# Reading a nanobody interface, mutant by mutant

The starting design is a 112-residue nanobody (VHH), which sits against its target using its three complementarity-determining regions (CDRs) and part of its framework. The target is a putative restriction endonuclease domain-containing protein from Lewinellaceae, possibly just one domain of it. All structures and outcomes here are computed, not measured, and real binding may differ.

Target sequence: MTALPMQSVAPRDINLGALGIQPFKITLERYTALIDAGFLDENDKVELIFGQLVEIMPVGKKHGDCIDDLNDFFTPQYFKTHRCRVQNPVNLAHNSQPEPDFALINRASYAQRDGNPIVDDIDLLIEVSDSTLSFDRTIKTNLYAYSGVNEYWIVNLVENVIEVHLSPDLKSGLYNSVSRFGLEEQFESPFCGRVSVKELIKL

Starting nanobody: EVQLVESGGGLVQAGGSLRLSCVASGIDLSGSTLAWYRQPPGNERDWVATILFWLETYADSVKGRFTVSRDNAKNTLYLQMNSLEPEDTATYYCWDNLNFIWGQGTLVTVSS

Here is the predicted structure of the unmutated complex.
Amino acid sequence: MTALPMQSVAPRDINLGALGIQPFKITLERYTALIDAGFLDENDKVELIFGQLVEIMPVGKKHGDCIDDLNDFFTPQYFKTHRCRVQNPVNLAHNSQPEPDFALINRASYAQRDGNPIVDDIDLLIEVSDSTLSFDRTIKTNLYAYSGVNEYWIVNLVENVIEVHLSPDLKSGLYNSVSRFGLEEQFESPFCGRVSVKELIKL
Amino acid sequence: EVQLVESGGGLVQAGGSLRLSCVASGIDLSGSTLAWYRQPPGNERDWVATILFWLETYADSVKGRFTVSRDNAKNTLYLQMNSLEPEDTATYYCWDNLNFIWGQGTLVTVSS
């Protein structure tokens, strides 16, 4: 992605990719070892994406309220069969451990998991975006498709739409079905059935 | 106006090469996931290649013959097509996955 809008009070960041310099790639195993040894923790505000440490941007009020609204919508309906995992890690393909804003984790399959959830445990994954230049809209979409996440939503708070991604193609890293639904629209979710956008994007 | 414009298509003999370009205007392609698709005559659109930063992936039918690349300074996506076969005949489209924009297509015809 030209992912997220970023502001810095420090000197402008150097774009090593534009200089032809390749960053060192970190395996998921090595990343996990750094966390287990205490060299990385939640105060570092990072996630691992395609072997790269990526800074997690602070969430604003609108973003946080949307996550709260998602929790209010999903938890009463699904708490017996799913964990509503909020901004906590999942282990995906290509040396990646993102922290999705919201994920429906199947309790039955996850109960057998030693470690963080994997793609087989994820029935629905949601990222909330309050910017059109979101890293989550480009890089994370490709990660989730390459990993086989069957249903992926972007709740786009800038345009007030839900972008529904279905039928991941693990070879292309793209979704075969991408649909956008505005505030006055409804859509059919393979996971949860008919959804009205205004139930999830509250103005 | 935001648009993607492909060029470089044409008629080529089997075994030949072509280089396709996709130039963006009104948007910045740097950081976007970009892809090439193709639509053979009378068939559905098929994925060809994806480029995402340092990660490139290819359809099995073109692997080893086609190379996707980008030049961020020129705001341009490229597809180098070598060892072309008649089965490569199609209209080629570029796709910007960030902005959900297709190009208009460029026709490639590979003759026996």
């Amino acid at each position: 992605m030209t992912a997220l809008p970023m502001q810095s009070v420090a000197p402008r960041d150097i774009n090593l990719g534009a200089l032809g310099i390749q960053p060192f790639k970190i395996t998921l195993e090595r990343y996990t070892a750094l966390i287990d040894a205490g060299f990385l923790d939640e105060n570092d505000k990072v996630e691992l994406i395609f072997g790269q440490l990526v800074e997690i941007m602070p969430v604003g009020k609108k973003h946080g309220d949307c996550i709260d609204d998602l929790n209010d919508f999903f938890t009463p309906q699904y708490f017996k069969t799913h964990r509503c995992r909020v901004q906590n890690p999942v282990n995906l393909a290509h040396n990646s451990q993102p922290e999705p804003d919201f994920a429906l984790i199947n309790r039955a399959s996850y109960a057998q998991r030693d470690g963080n959830p994997i793609v087989d445990d994820i029935d629905l994954l949601i990222e909330v975006s309050d910017s059109t230049l979101s890293f989550d809209r480009t890089i994370k979409t490709n990660l989730y498709a390459y990993s086989g996440v069957n249903e992926y939503w972007i709740v786009n708070l800038v345009e007030n739409v839900i972008e529904v991604h279905l039928s991941p193609d693990l070879k292309s890293g793209l979704y075969n079905s991408v649909s956008r639904f505005g505030l006055e629209e409804q859509f059919e979710s393979p996971f949860c059935g008919r959804v009205s956008v205004k139930e999830l994007i509250k103005l | 106006e935001v648009q993607l414009v492909e060029s470089g298509g044409g008629l080529v003999q089997a075994g030949g090469s072509l280089r396709l370009s996709c130039v963006a205007s009104g948007i910045d392609l740097s950081g976007s996931t970009l892809a090439w698709y193709r639509q053979p005559p009378g068939n559905e659109r098929d994925w060809v290649a994806t480029i995402l930063f340092w990660l490139e992936t290819y359809a099995d039918s073109v692997k080893g013959r086609f190379t996707v690349s980008r030049d961020n300074a020129k705001n341009t996506l490229y597809l180098q097509m070598n060892s072309l076969e008649p089965e490569d005949t199609a209209t080629y489209y570029c796709w910007d996955n960030l902005n959900f924009i297709w190009g208009q297509g460029t026709l490639v015809t590979v003759s026996s």

Numbering runs sequentially along each chain, not by an antibody scheme.

In the binder's CDR1, Thr33 hydrogen-bonds to the target's helical Asn142. In CDR2, Leu52 lies against target Phe50, Ile139 and Asn142, Leu55 against Phe50 and Tyr146, and Thr57 hydrogen-bonds to Tyr146 and the Lys171 backbone. In CDR3, Asn97, Leu98 and Phe100 meet target Leu174, Thr138 and Val178, respectively. The framework rests on the target loop bearing Lys171, Ser172 and Leu174.

Every replacement is in the binder. Each mutant is built on, and compared with, the best design so far, called the incumbent.

## Mutant 1

What does p.Ser30Pro/p.Thr33Pro/p.Leu52Phe/p.Thr57Leu do across CDR1 and CDR2?

Prediction: The modelled interface deteriorates, and the starting design stays. No reliable pose emerges, so the new contacts are unknown. Proline and leucine lack the hydroxyls that Thr33 and Thr57 offer to target Asn142 and Tyr146, and phenylalanine may crowd position 52. None can be blamed individually.

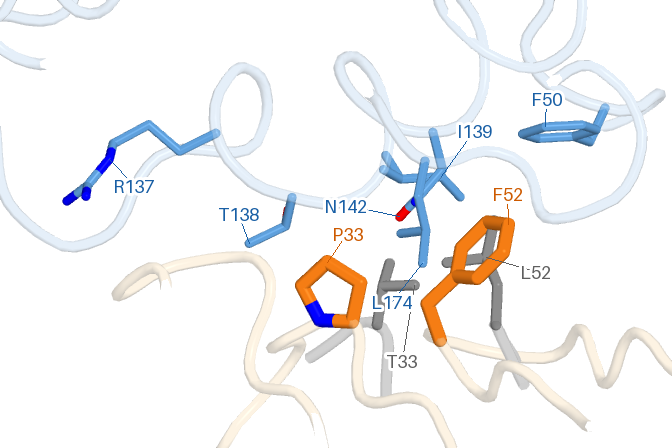
Close-up of p.Leu52Phe/p.Thr33Pro near target Phe50, Ile139 and Asn142, with old side chains gray, new ones orange and target residues blue. These views use one predicted model apiece and draw its polar contacts as dashes; the text counts only contacts that most of the models share.

## Mutant 2

How does p.Gly31Asn/p.Ser32Glu/p.Asn97Ile/p.Leu98Tyr fare in CDR1 and CDR3?

Prediction: The incumbent is kept, as the modelled interface deteriorates. The mutant cannot be placed with confidence. Binder Gly31 grazes target Thr138 and Leu98 rests on it, so enlarging both might crowd that helix, but the cause remains uncertain.

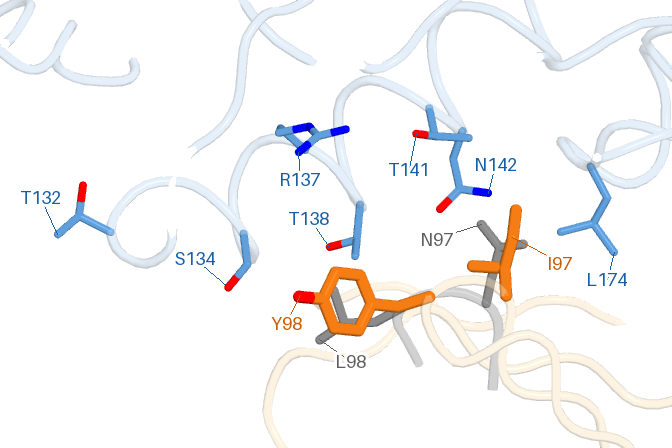
Close-up of p.Leu98Tyr/p.Asn97Ile with target Arg137, Thr138 and Leu174.

## Mutant 3

What follows from p.Ser30Leu/p.Leu52Arg/p.Thr57Tyr?

Prediction: The modelled interface deteriorates, and nothing is carried forward. Again the pose is uncertain. Arginine would bring charge beside the target's nonpolar Phe50 and Ile139, while tyrosine would put a large ring where a small residue bonds to Tyr146. Either could contribute.

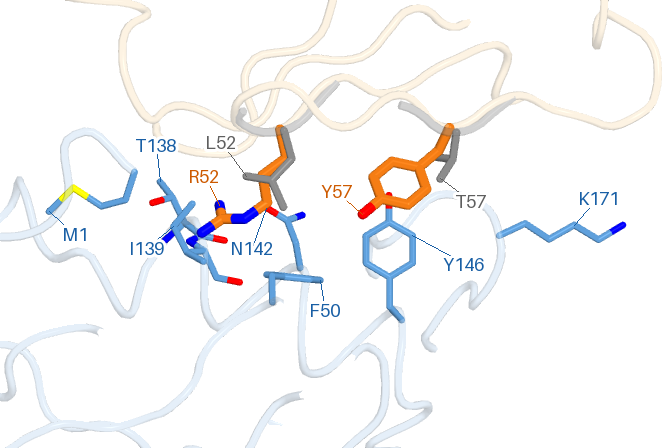
Close-up of p.Thr57Tyr/p.Leu52Arg, laid onto the earlier design's pose, with target Phe50, Ile139, Tyr146 and Lys171.

## Mutant 4

What happens when p.Asn97Gln lengthens a CDR3 side chain by one methylene?

Prediction: The modelled interface improves greatly, and this mutant becomes the incumbent. Asn97 lies against target Leu174, whereas Gln97 hydrogen-bonds to the backbone of Arg137. Binder Leu98 also gains contact with target Ser134, and Phe100 with Arg137. The extra length probably lets the amide reach the helix and settles CDR3 against it.

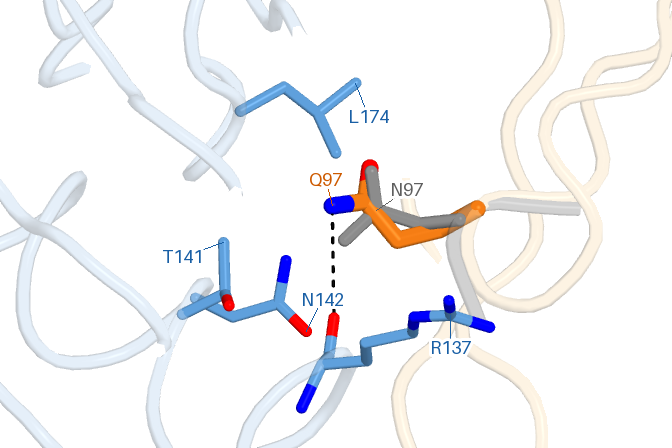
Close-up of p.Asn97Gln with target Arg137, Thr141, Asn142 and Leu174.

## Mutant 5

How does the interface respond to p.Ser30Gly/p.Leu34Phe/p.Leu52Val/p.Thr57Ser?

Prediction: All four replacements are carried forward, because the modelled interface improves. Val52 keeps target Ile139 and Asn142 but leaves Phe50. Ser57 retains the Tyr146 hydrogen bond and restores one to the Lys171 backbone that the incumbent lacks. Binder Leu55 gains target His94, and Trp54 meets Lys25, although Phe100 loses Arg137.

Smaller side chains may let CDR2 sit closer. Positions 30 and 34 make no lasting target contact before or after, but could affect loop shape, so the credit cannot be divided.

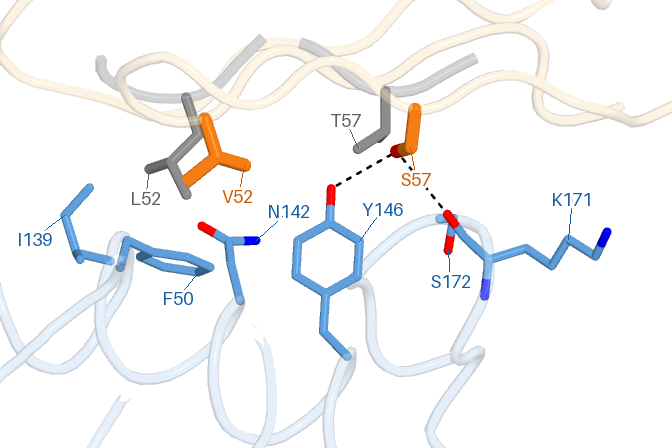
Close-up of p.Leu52Val/p.Thr57Ser with target Ile139, Asn142, Tyr146 and Lys171.

## Mutant 6

What does p.Thr33Asn, one polar residue for another, do in CDR1?

Prediction: The modelled interface deteriorates sharply, and Thr33 stays. Threonine both touches and hydrogen-bonds to target Asn142. Asparagine turns instead to Thr138, bonding to its backbone. The binder shifts, separating its Tyr37 from target Leu174 and its Trp54 from Pro23 and Lys25. New contacts do not compensate, which suggests that the Asn142 bond helps position the whole nanobody.

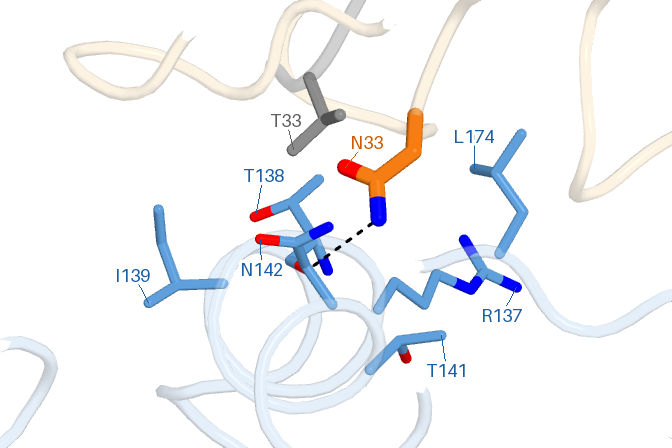
Close-up of p.Thr33Asn with target Thr138, Asn142 and Leu174.

## Mutant 7

What is the effect of p.Ser32Pro, one position along?

Prediction: Ser32 is retained, since the modelled interface deteriorates. Serine only brushes target Thr138, while proline presses against Thr138 and Ile139. Elsewhere, binder Asn72 loses a hydrogen bond to the target's Gly17 backbone. The local contacts do not explain the outcome; proline may restrict CDR1 unfavorably.

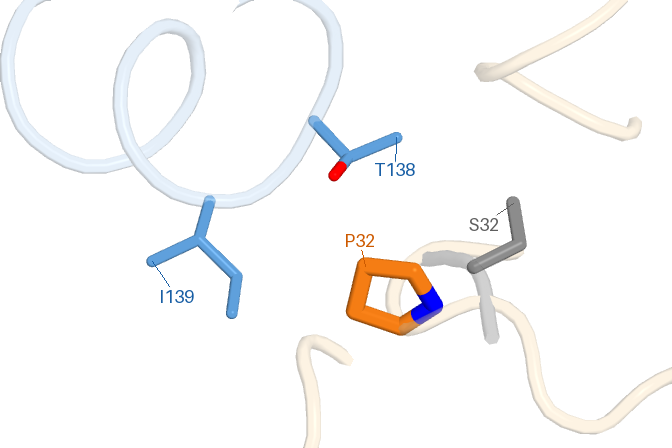
Close-up of p.Ser32Pro with target Thr138 and Ile139.

## Mutant 8

What does moving a side-chain branch with p.Leu55Ile do in CDR2?

Prediction: The modelled interface is essentially unchanged, and the incumbent stands. Isoleucine keeps leucine's contacts with target Phe50 and Tyr146 but misses His94. This aromatic patch appears to accept either aliphatic shape.

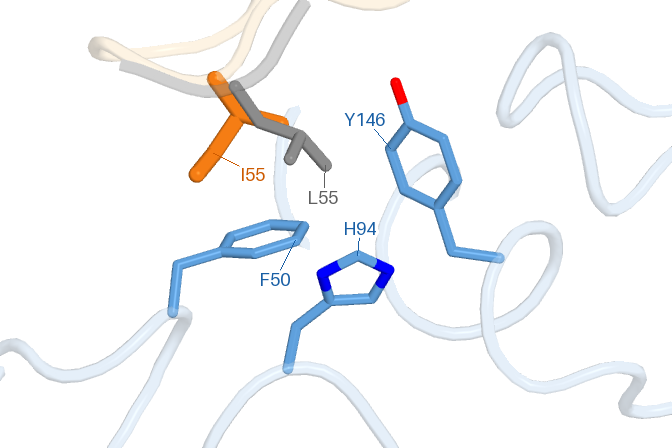
Close-up of p.Leu55Ile with target Phe50, His94 and Tyr146.

## Mutant 9

How does p.Thr33Ile/p.Thr50Asp/p.Gln97Trp fare, with a replacement in each CDR?

Prediction: The modelled interface deteriorates severely, and the mutant is discarded. No dependable pose is found. In the incumbent, binder Thr33 and Gln97 hydrogen-bond to target Asn142, Gln97 also to the Arg137 backbone, and Thr50 to the Ser172 backbone. Changing all three plausibly disrupts this polar network.

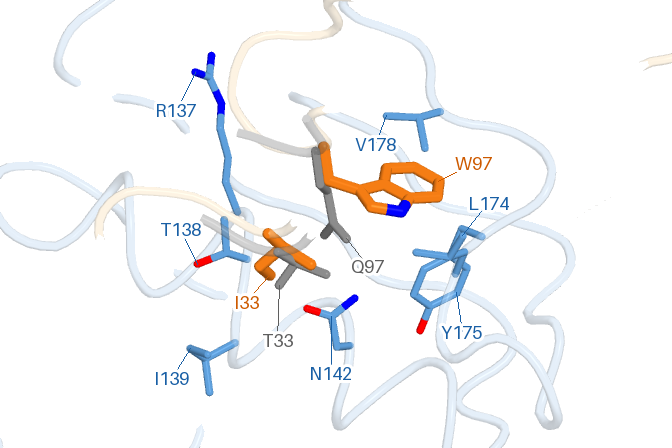
Close-up of p.Gln97Trp/p.Thr33Ile, laid onto the earlier design's pose, with target Arg137, Asn142 and Leu174.

## Mutant 10

What happens when p.Val52Tyr puts an aromatic ring in CDR2?

Prediction: Val52 stays, for the modelled interface deteriorates markedly. Valine touches target Ile139 and Asn142, but tyrosine keeps only Ile139. Binder Leu55 also loses target His94, and Asn72 its bond to Gly17. The ring is probably too large for the space beside the helix.

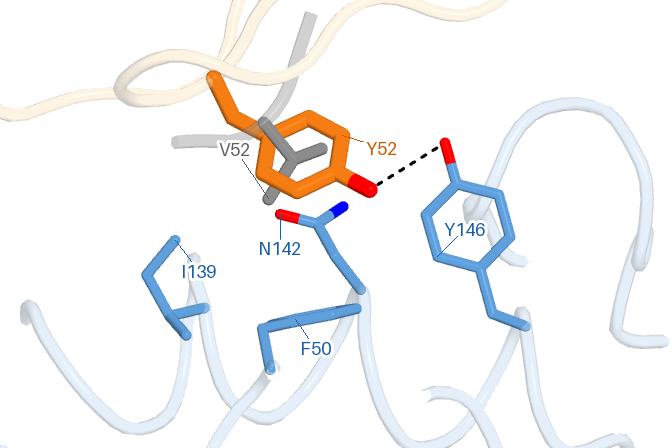
Close-up of p.Val52Tyr with target Phe50, Ile139 and Asn142.

## Mutant 11

What comes of p.Gly31Ser/p.Phe53Leu/p.Leu55Ile?

Prediction: The modelled interface improves, making this mutant the incumbent. Where Phe53 only skims target Phe50, Leu53 settles against both Phe50 and Ile139. Ile55 keeps Phe50, His94 and Tyr146, and Ser31 lightly touches Thr138. The gain comes despite binder Trp54 losing target Pro23 and Asn72 losing Gly17.

Since p.Leu55Ile alone is neutral, a better nonpolar fit at position 53 is a plausible explanation, though no mutant isolates it.

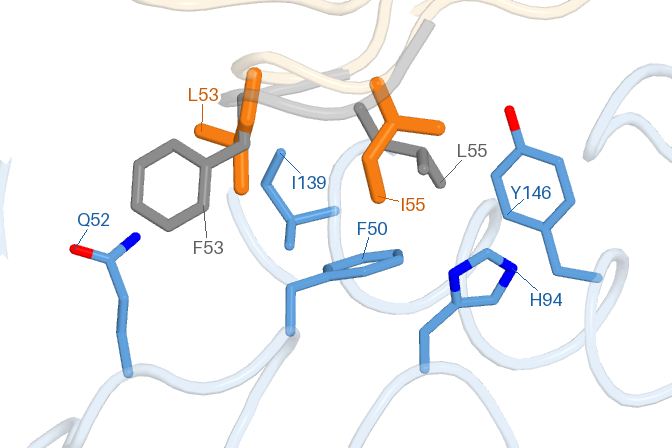
Close-up of p.Leu55Ile/p.Phe53Leu with target Phe50, His94, Ile139 and Tyr146.

## Mutant 12

What does p.Ser31Thr/p.Leu53Ala/p.Leu98Gly do?

Prediction: The modelled interface deteriorates substantially, leaving the incumbent in place. Ala53 no longer reaches target Phe50 or Ile139. Gly98 keeps a backbone hydrogen bond to Arg137 but gives up leucine's packing against Ser134, Arg137 and Thr138. A new bond from the Thr31 backbone to target Ser134 apparently cannot offset the lost nonpolar surface.

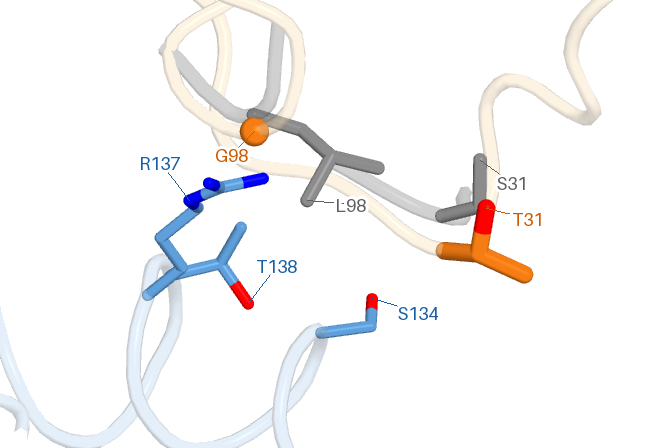
Close-up of p.Leu98Gly/p.Ser31Thr with target Ser134, Arg137 and Thr138.

## Mutant 13

How do CDR1 and CDR3 respond to p.Thr33Pro/p.Leu98Pro/p.Phe100Leu?

Prediction: None is kept, as the modelled interface deteriorates steeply. Pro33 touches target Thr138, Ile139 and Asn142 but lacks threonine's hydrogen bond. Pro98 retains only Thr138, and Leu100 only Val178. Both lose target Arg137, as does binder Gln97, which bonds to the Thr138 backbone instead. Losing these holds on the helix probably matters, though each replacement's share is unknown.

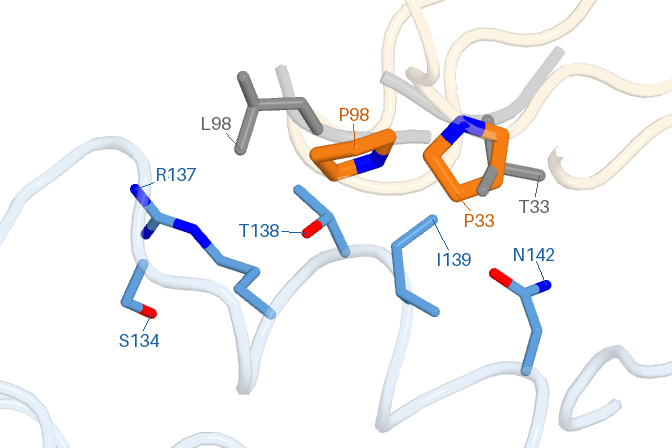
Close-up of p.Thr33Pro/p.Leu98Pro with target Arg137, Thr138 and Asn142.

## Mutant 14

What results from the nonpolar replacements p.Thr33Ile/p.Val52Ile/p.Ile55Phe?

Prediction: The modelled interface deteriorates considerably, so the incumbent remains. Ile33 contacts target Thr138, Thr141, Asn142 and Leu174 but cannot make threonine's hydrogen bond. Ile52 trades Phe50 for Ile139, and Phe55 trades His94 for Asn142. The binder moves, and its Leu53 and Trp54 both leave target Phe50. Added bulk and the missing hydroxyl may together push it out of register.

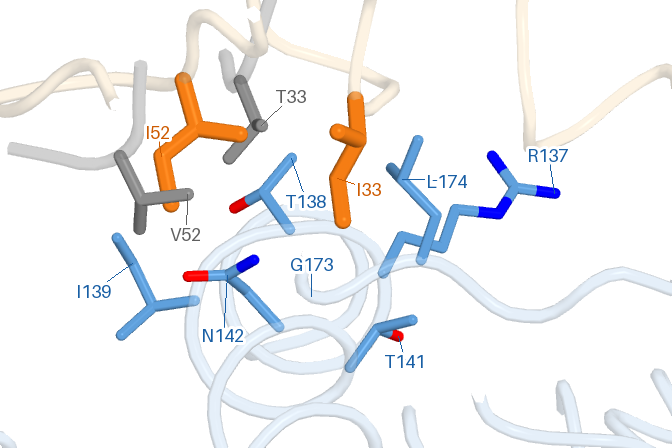
Close-up of p.Thr33Ile/p.Val52Ile with target Thr138, Ile139, Asn142 and Leu174.

## Mutant 15

What is the effect of p.Ser31Thr/p.Val52Lys/p.Leu53Met?

Prediction: The modelled interface deteriorates heavily, and the mutant is dropped. Lys52 loses target Phe50 and only grazes Asn142, while Thr31 and Met53 find no stable partner. The pose changes: binder Thr33 leaves target Asn142, and Tyr37 moves from Leu174 to Tyr175 and Asn176. A long, charged residue in valine's place is a likely contributor, but is not tested alone.

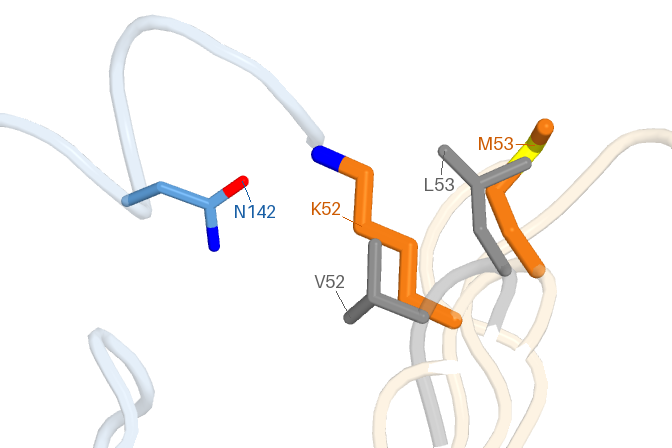
Close-up of p.Val52Lys/p.Leu53Met with target Asn142, the old binder laid onto the new pose.

## The resulting design

Mutant 11 is the best overall, combining the replacements of mutants 4, 5 and 11. Its modelled interface improves greatly on the start and is predicted with confidence.

Final nanobody: EVQLVESGGGLVQAGGSLRLSCVASGIDLGSSTFAWYRQPPGNERDWVATIVLWIESYADSVKGRFTVSRDNAKNTLYLQMNSLEPEDTATYYCWDQLNFIWGQGTLVTVSS

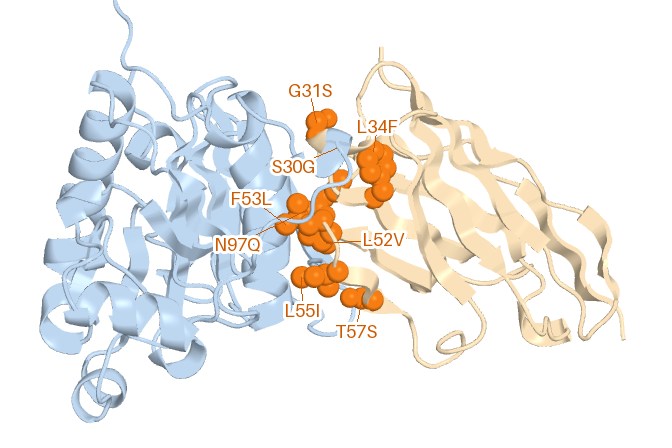
The whole final complex, with the target pale blue, the binder pale orange and side chains that differ from the start as orange spheres.

## What this target wants

Along the target helices spanning Ser134 to Tyr146, the predictions favor precisely placed polar groups. Binder Thr33 bonds to Asn142, Gln97 reaches Asn142 and the Arg137 backbone, and Ser57 bonds to Tyr146. Single replacements support threonine at 33 and glutamine at 97 over asparagine. Leu98 and Phe100 add nonpolar cover around target Arg137.

Around target Phe50, Ile139 and Tyr146, they favor modest aliphatic side chains: valine at binder position 52, leucine at 53, and leucine or isoleucine at 55, with Trp54 alongside.

The target loop from Lys171 to Leu174 is met by residues that the final design leaves intact. Binder Asp60 forms a salt bridge with Lys171, Thr50 bonds to the Ser172 backbone, and Tyr37, Trp47 and Trp95 supply aromatic packing.

The predictions most clearly disfavor asparagine at 33, tyrosine at 52 and proline at 32. Combined mutants also caution against removing the hydroxyl at 33, placing charge at 52, or stripping the side chains at 53 and 98. Here, added contact is no sure sign of a better modelled interface.